Engineer: The target is a bacterial PilZ domain-containing protein.

Target sequence: MPQRNDHRHFYRMMVNAEVKLMINDPEAARVLDGVCRDLSASGMAVEVDEPLEMGTLIRVRLESPDASVAPLDATAKVMRCSQENEDCYQLGLAFLELN

Starting binder: SEREEAERIFDEAERKLDKLFDEVAKVASENIALMVIMYIVVLLFRFEKAIPKASAKELQKMVDKSYEDLLKWVKKKLAAQ

Co-folded model of the target and the binder:
Amino acid sequence: MPQRNDHRHFYRMMVNAEVKLMINDPEAARVLDGVCRDLSASGMAVEVDEPLEMGTLIRVRLESPDASVAPLDATAKVMRCSQENEDCYQLGLAFLELN
Amino acid sequence: SEREEAERIFDEAERKLDKLFDEVAKVASENIALMVIMYIVVLLFRFEKAIPKASAKELQKMVDKSYEDLLKWVKKKLAAQ
């Protein structure tokens, strides 16, 4: 059976870029550090050391290597959270708005 | 319909940008590849937000101009690495 081409292929390589997740909890705002593992037009995969509840709205900031591209600053929703190891979680974030 | 044509323009733009990234990733440093994908994310978000507001002709012009600007920027970055 011949294979057909995929029409929606956004990820070509892993990235290892530091990101800051700003959780705007009404009770207490806090910042969580993470590592962006995959980046696409629709969102990112981020590795963190603690879980976040699915559906949580966060602000994510990814700095650019140089000034020719602005930092990526987005409002995102946690769509997936899976535990990889003790103290290692993979988050799937969906971008809702770029700031 | 106008909306259907705009959606098709967006899908084709997405495909072109994906192909561009695939080619760039073969030769770019990790920092340049990261900047290229960050650039593309912003473009695609802008195009998607324009779909309900712009005519198909306006969207096509936006896509064409943005792609040309990205190509110029990418060529400059690759030449400098």

Analyst: All structures and outcomes here are computed, so any statement about binding is a prediction rather than a measurement.

Engineer: The first variant pairs M35I and V41W, both in the binder's helix 2. What happens?

Analyst: M35 rests against the target's P65, D66 and V69, and V41 against its L39, S40 and A41. The variant scores far below the starting design, which remains the current lead. No reliable bound arrangement emerges. Tryptophan may be too large for the valine's space, or branched isoleucine may fit the loop less well than flexible methionine.

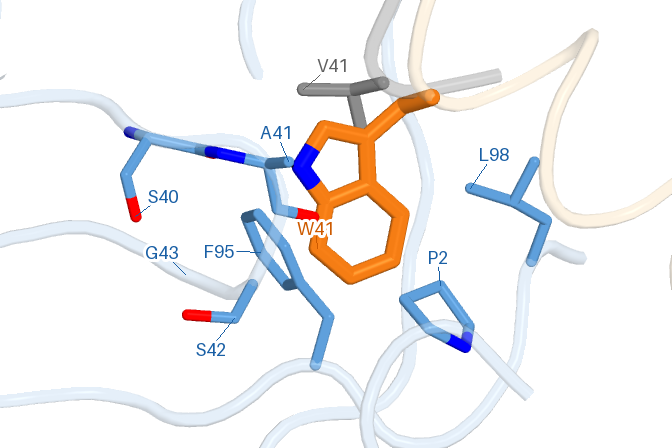
V41W near target S40, A41, F95 and L98, with the old side chain gray, the new one orange and the target's residues blue. These views use one predicted model apiece and draw its polar contacts as dashes; the description keeps to bonds found in a majority of the models.

Engineer: What about M38K with L44A?

Analyst: Also in helix 2, M38 nestles among target L62, S64, V69, P71 and L72, while L44 touches target A41. This one also falls far below the current lead, with no dependable placement on the target. Putting a charge among mostly nonpolar residues is probably costly, though shortening L44 could contribute.

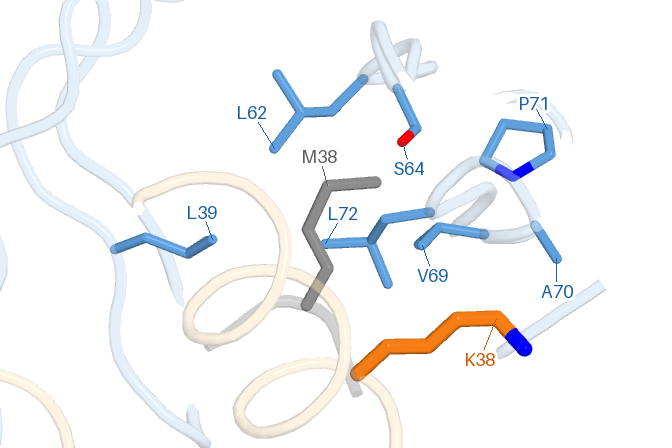
M38K among target L62, S64, V69, P71 and L72.

Engineer: And W73F, in helix 3?

Analyst: W73 lies against target S68 and V69 and hydrogen bonds to S68. The variant scores about level with the current lead and is not kept. F73 retains only V69, while elsewhere binder D11 gains a salt bridge to target R4 and binder I37 reaches target M13. The tryptophan's hydrogen bond seems dispensable.

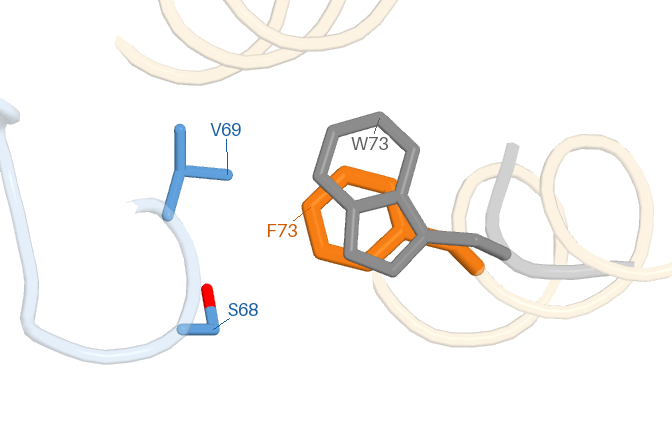
W73F beside target S68 and V69.

Engineer: How do I37W and E48D fare together?

Analyst: Both are in helix 2, where I37 touches only target L39 and E48 has no consistent partner. The pair scores above the current lead and replaces it. W37 spreads across target Y11, R12, M13 and L39, and hydrogen bonds to the L39 backbone. D48 forms a salt bridge with target R8 and touches target F10, and binder E14 now meets target Y11. The indole's broad face and NH donor plausibly suit this site, but the mutations share the credit.

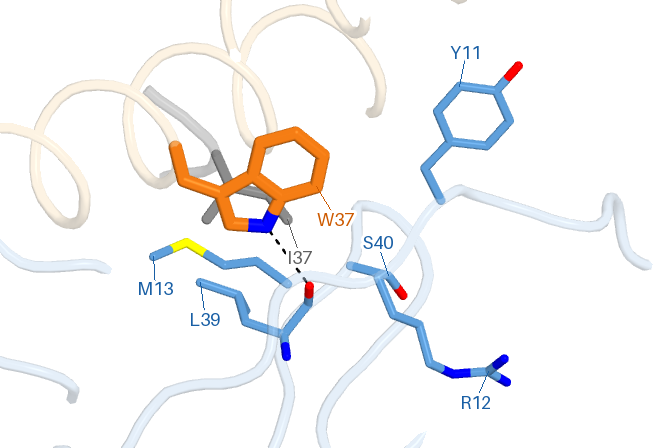
I37W with target Y11, R12, M13, L39 and S40.

Engineer: Suppose the binder takes L34D and M38T.

Analyst: L34, in helix 2, leans on target P65, and M38 occupies the patch around target L62 and L72. The result is far below the current lead, and the prediction cannot settle on a bound position. Both mutations trade a nonpolar side chain for a shorter, more polar one, which likely weakens the hydrophobic core of the interface.

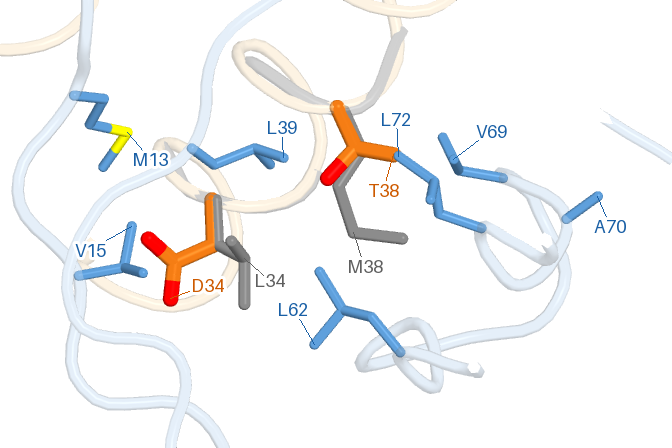
M38T and L34D, laid onto the earlier design's pose, near target M13, L39, L62, V69 and L72.

Engineer: What does W73F do now that W37 and D48 are present?

Analyst: Here W73 touches target S68 and V69 without the hydrogen bond. The variant again scores about the same as the current lead, which stays. F73 keeps both contacts, suggesting that either aromatic ring can cover this loop.

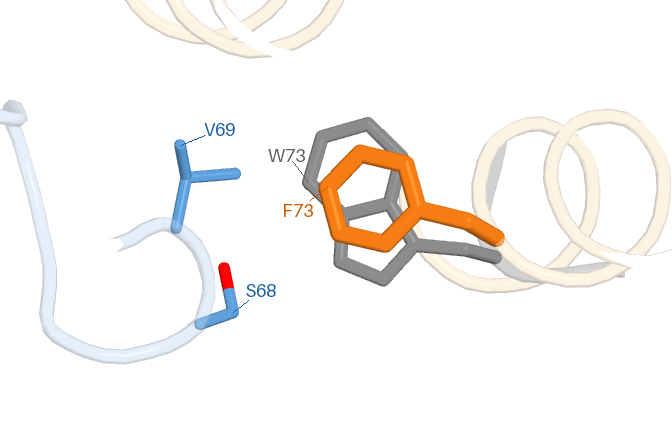
W73F against target S68 and V69.

Engineer: And K49Y?

Analyst: K49, in helix 2, only grazes target L96. The mutation scores below the current lead. Y49 finds no lasting partner, and so small a change in contacts does not explain the drop.

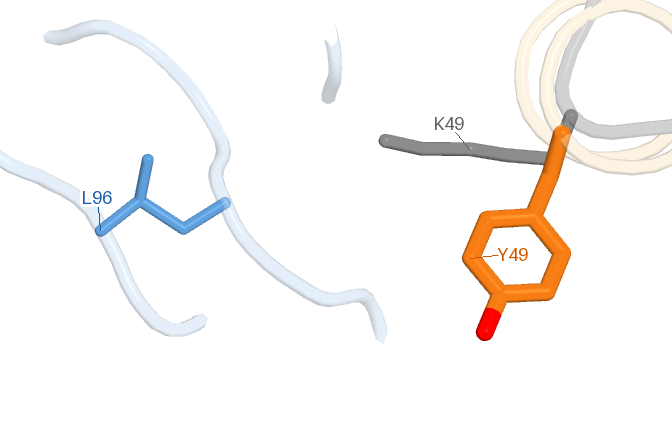
K49Y near target L96.

Engineer: What comes of M38L with V42I?

Analyst: M38 spans target L62, S64, V69, P71 and L72, and V42, one helical turn away, meets target L98. Together they score far below the current lead. I42 still touches L98, but L38 keeps only L62 and S64. Methionine's long, unbranched chain may reach where leucine cannot, so hydrophobicity alone seems insufficient. The extra bulk at position 42 could also matter.

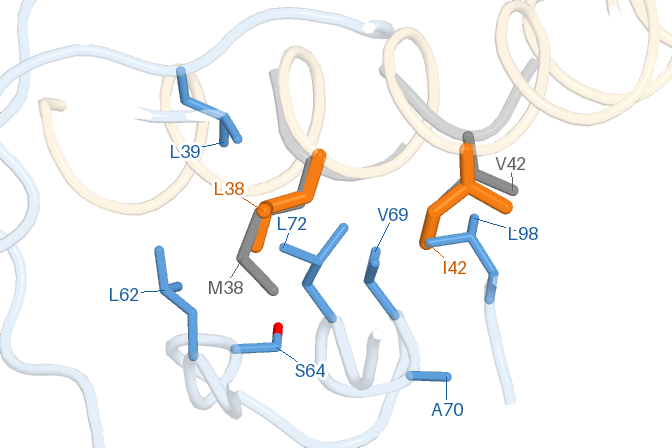
M38L and V42I with target L62, S64, V69, L72 and L98.

Engineer: How about E7K and N31Y?

Analyst: E7, in helix 1, brushes target R8, and N31, in helix 2, sits against target P65. This variant lands far below the current lead. K7 has no stable contact. Y31 stays on P65, but binder M38 loses target V69 and binder W73 loses target S68. The larger ring may disturb how that loop is held, and the lysine may be repelled by R8.

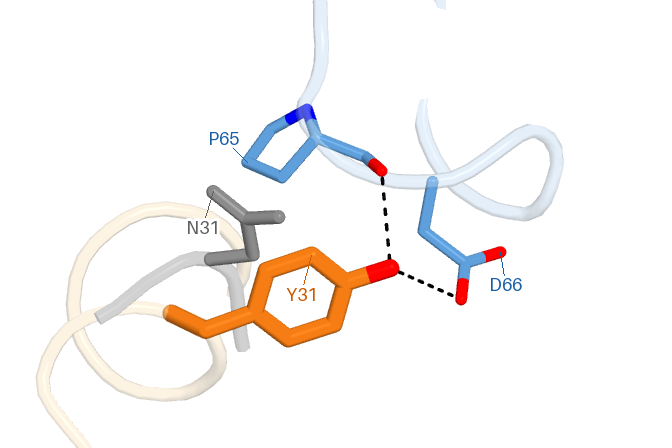
N31Y beside target P65 and D66.

Engineer: What does D18Y do alone?

Analyst: D18, in helix 1, touches target Y11. The variant scores above the current lead and is carried forward. Y18 lies against Y11 and adds a hydrogen bond to its backbone. Elsewhere, binder W73 regains its hydrogen bond to target S68, and binder E14 leaves Y11. Tyrosine probably helps by offering both a broad ring and a hydroxyl that can reach the backbone.

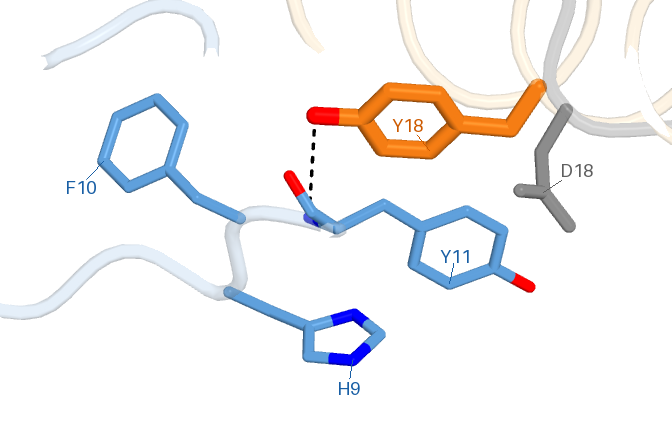
D18Y with target H9, F10 and Y11.

Engineer: And F21L with D22Q, further along helix 1?

Analyst: F21 rests on target M13, while D22 makes only glancing contact with target Y11. They score far below the current lead. L21 touches Y11 instead of M13, Q22 has no steady partner, and binder W37 loses Y11. Binder V41 gains target F95 and binder K49 pairs with target E97, without making up the difference. Losing the ring over M13 is a plausible cause, though D22Q is not ruled out.

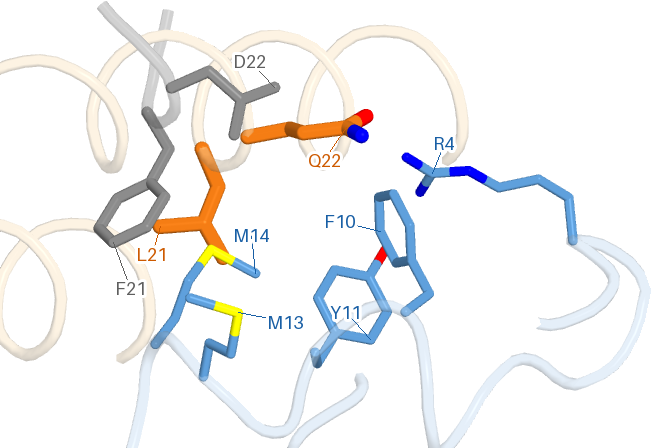
F21L and D22Q near target F10, Y11 and M13.

Engineer: What if position 18 changes again, with Y18E?

Analyst: Y18 has both its contact with target Y11 and the backbone hydrogen bond. Glutamate scores below the current lead. E18 still touches Y11, but the hydrogen bond is gone. Both acidic residues trail tyrosine here, which suggests that the ring, the hydrogen bond or both matter more than simply touching Y11.

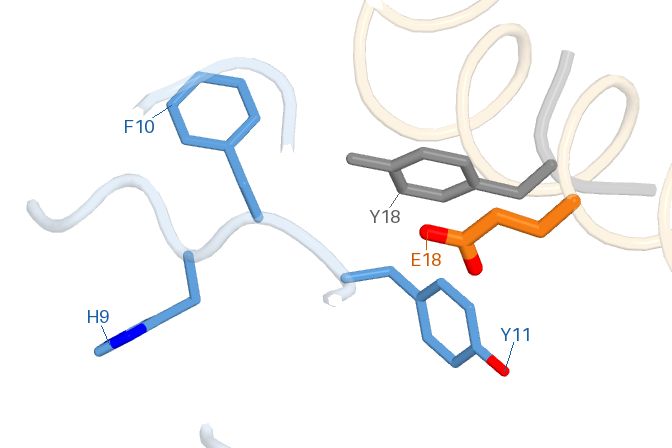
Y18E next to target H9, F10 and Y11.

Engineer: How do Y39R and D48E turn out?

Analyst: In helix 2, Y39 skims target V69, and D48 by now is only marginally in touch with target R8. The combination scores above the current lead and takes over. R39 settles against V69. E48, the starting residue restored, forms a salt bridge with target R8 and lies against both R8 and F10. Binder W73 loses its hydrogen bond to target S68. Glutamate's reach may help in this setting, as may arginine's long aliphatic stem, but their effects cannot be separated.

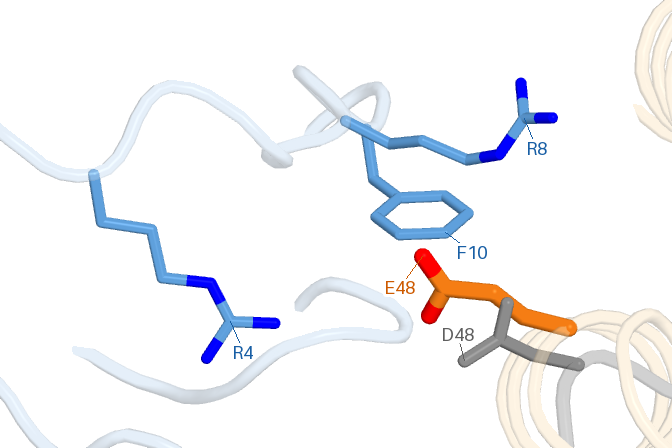
D48E with target R4, R8 and F10.

Engineer: What about K49R?

Analyst: K49 still has just a faint contact with target L96. Arginine scores on a par with the current lead, so lysine stays. R49 hydrogen bonds to the L96 backbone and forms a salt bridge with target E97. Such bonds at an interface's edge may do little more than replace bonds to water.

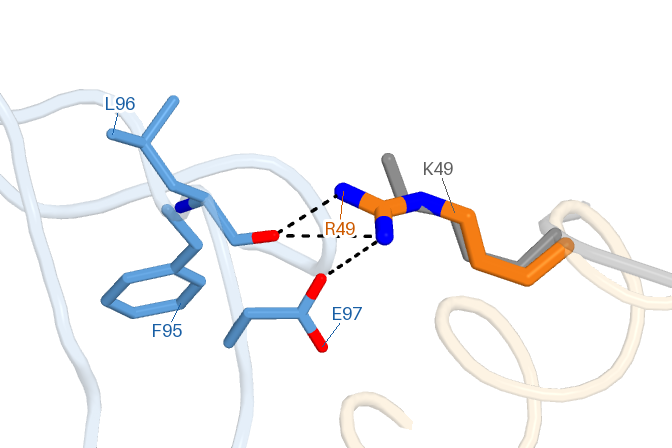
K49R beside target F95, L96 and E97.

Engineer: And F21Y with K77E?

Analyst: F21 covers target M13. K77, in helix 3, has a salt bridge to target D66 and a hydrogen bond to target S68. The pair scores about even with the current lead and is not adopted. Y21 keeps M13, while E77 puts a negative charge near D66, and binder M38 loses target V69. The K77 bonds appear to add little, unless Y21 offsets their loss.

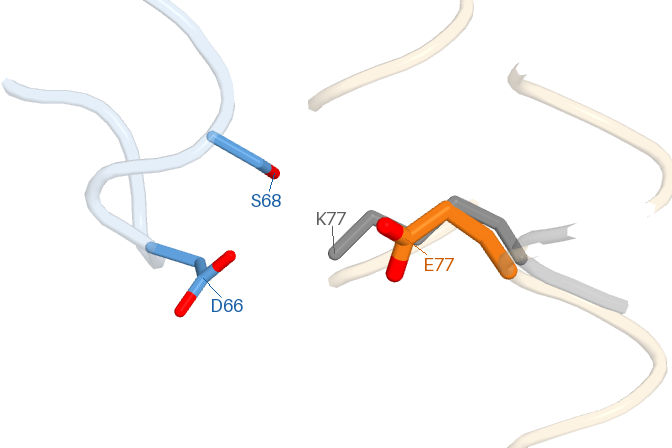
K77E near target D66 and S68.

Engineer: What happens with F10K and L44K?

Analyst: Binder F10, in helix 1, lies against target R8 and F10, and binder L44 touches target F10 and A41. The variant scores far below the current lead. K10 holds no regular contact, K44 keeps only A41, and the binder shifts. Binder Y18 gains target A41, and binder W37 gains target S40, including a backbone hydrogen bond. However, binder D11 loses its salt bridge to target R8, binder E14 leaves target F10, and Y18 loses its hydrogen bond to target Y11. The lysines probably dismantle the nonpolar cover around target F10 and bring unwelcome positive charge near R8.

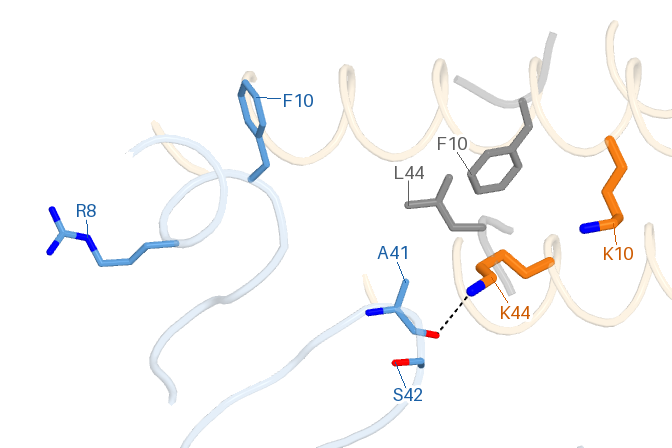
L44K and F10K with target R8, F10, A41 and S42.

Engineer: Which design is best overall?

Analyst: The one carrying D18Y, I37W and Y39R, with position 48 back to glutamate. It scores far above the start, and its interface is predicted with confidence.

Final binder: SEREEAERIFDEAERKLYKLFDEVAKVASENIALMVWMRIVVLLFRFEKAIPKASAKELQKMVDKSYEDLLKWVKKKLAAQ

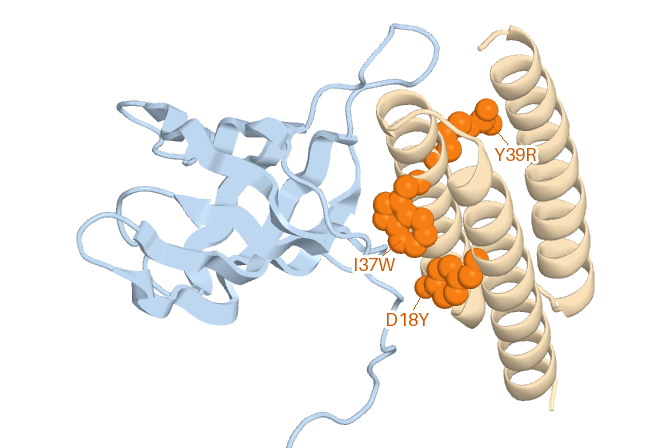
The whole final complex, with the target pale blue, the binder pale orange and side chains that differ from the start as orange spheres.

Engineer: So what does this target want from a binder?

Analyst: The predictions favor a largely nonpolar face on helix 2. Binder L34 and M35 meet the target loop around P65, M38 reaches from L62 to L72, V41 covers target L39 to A41, and V42 and F45 meet the strand from F95 to L98. Methionine looks best at 38, although every replacement comes with a second mutation.

Along the target's R8 to M13 segment, they favor aromatic side chains at binder positions 10, 18, 21 and 37, with Y18 and W37 also bonding to the target's backbone. Binder L44 helps cover target F10, and the acidic E7, D11 and E48 pair with target R8. Binder R39 against target V69 is part of a favored pair. Position 73 accepts either tryptophan or phenylalanine, and salt bridges from 49 or 77 show no clear predicted benefit.

The predictions argue against charged or shortened side chains on the nonpolar face, positive charge near target R8, an acid at binder position 18 and tyrosine at 49. Large rings at 31 or 41 also look risky, though both are seen only in paired mutations.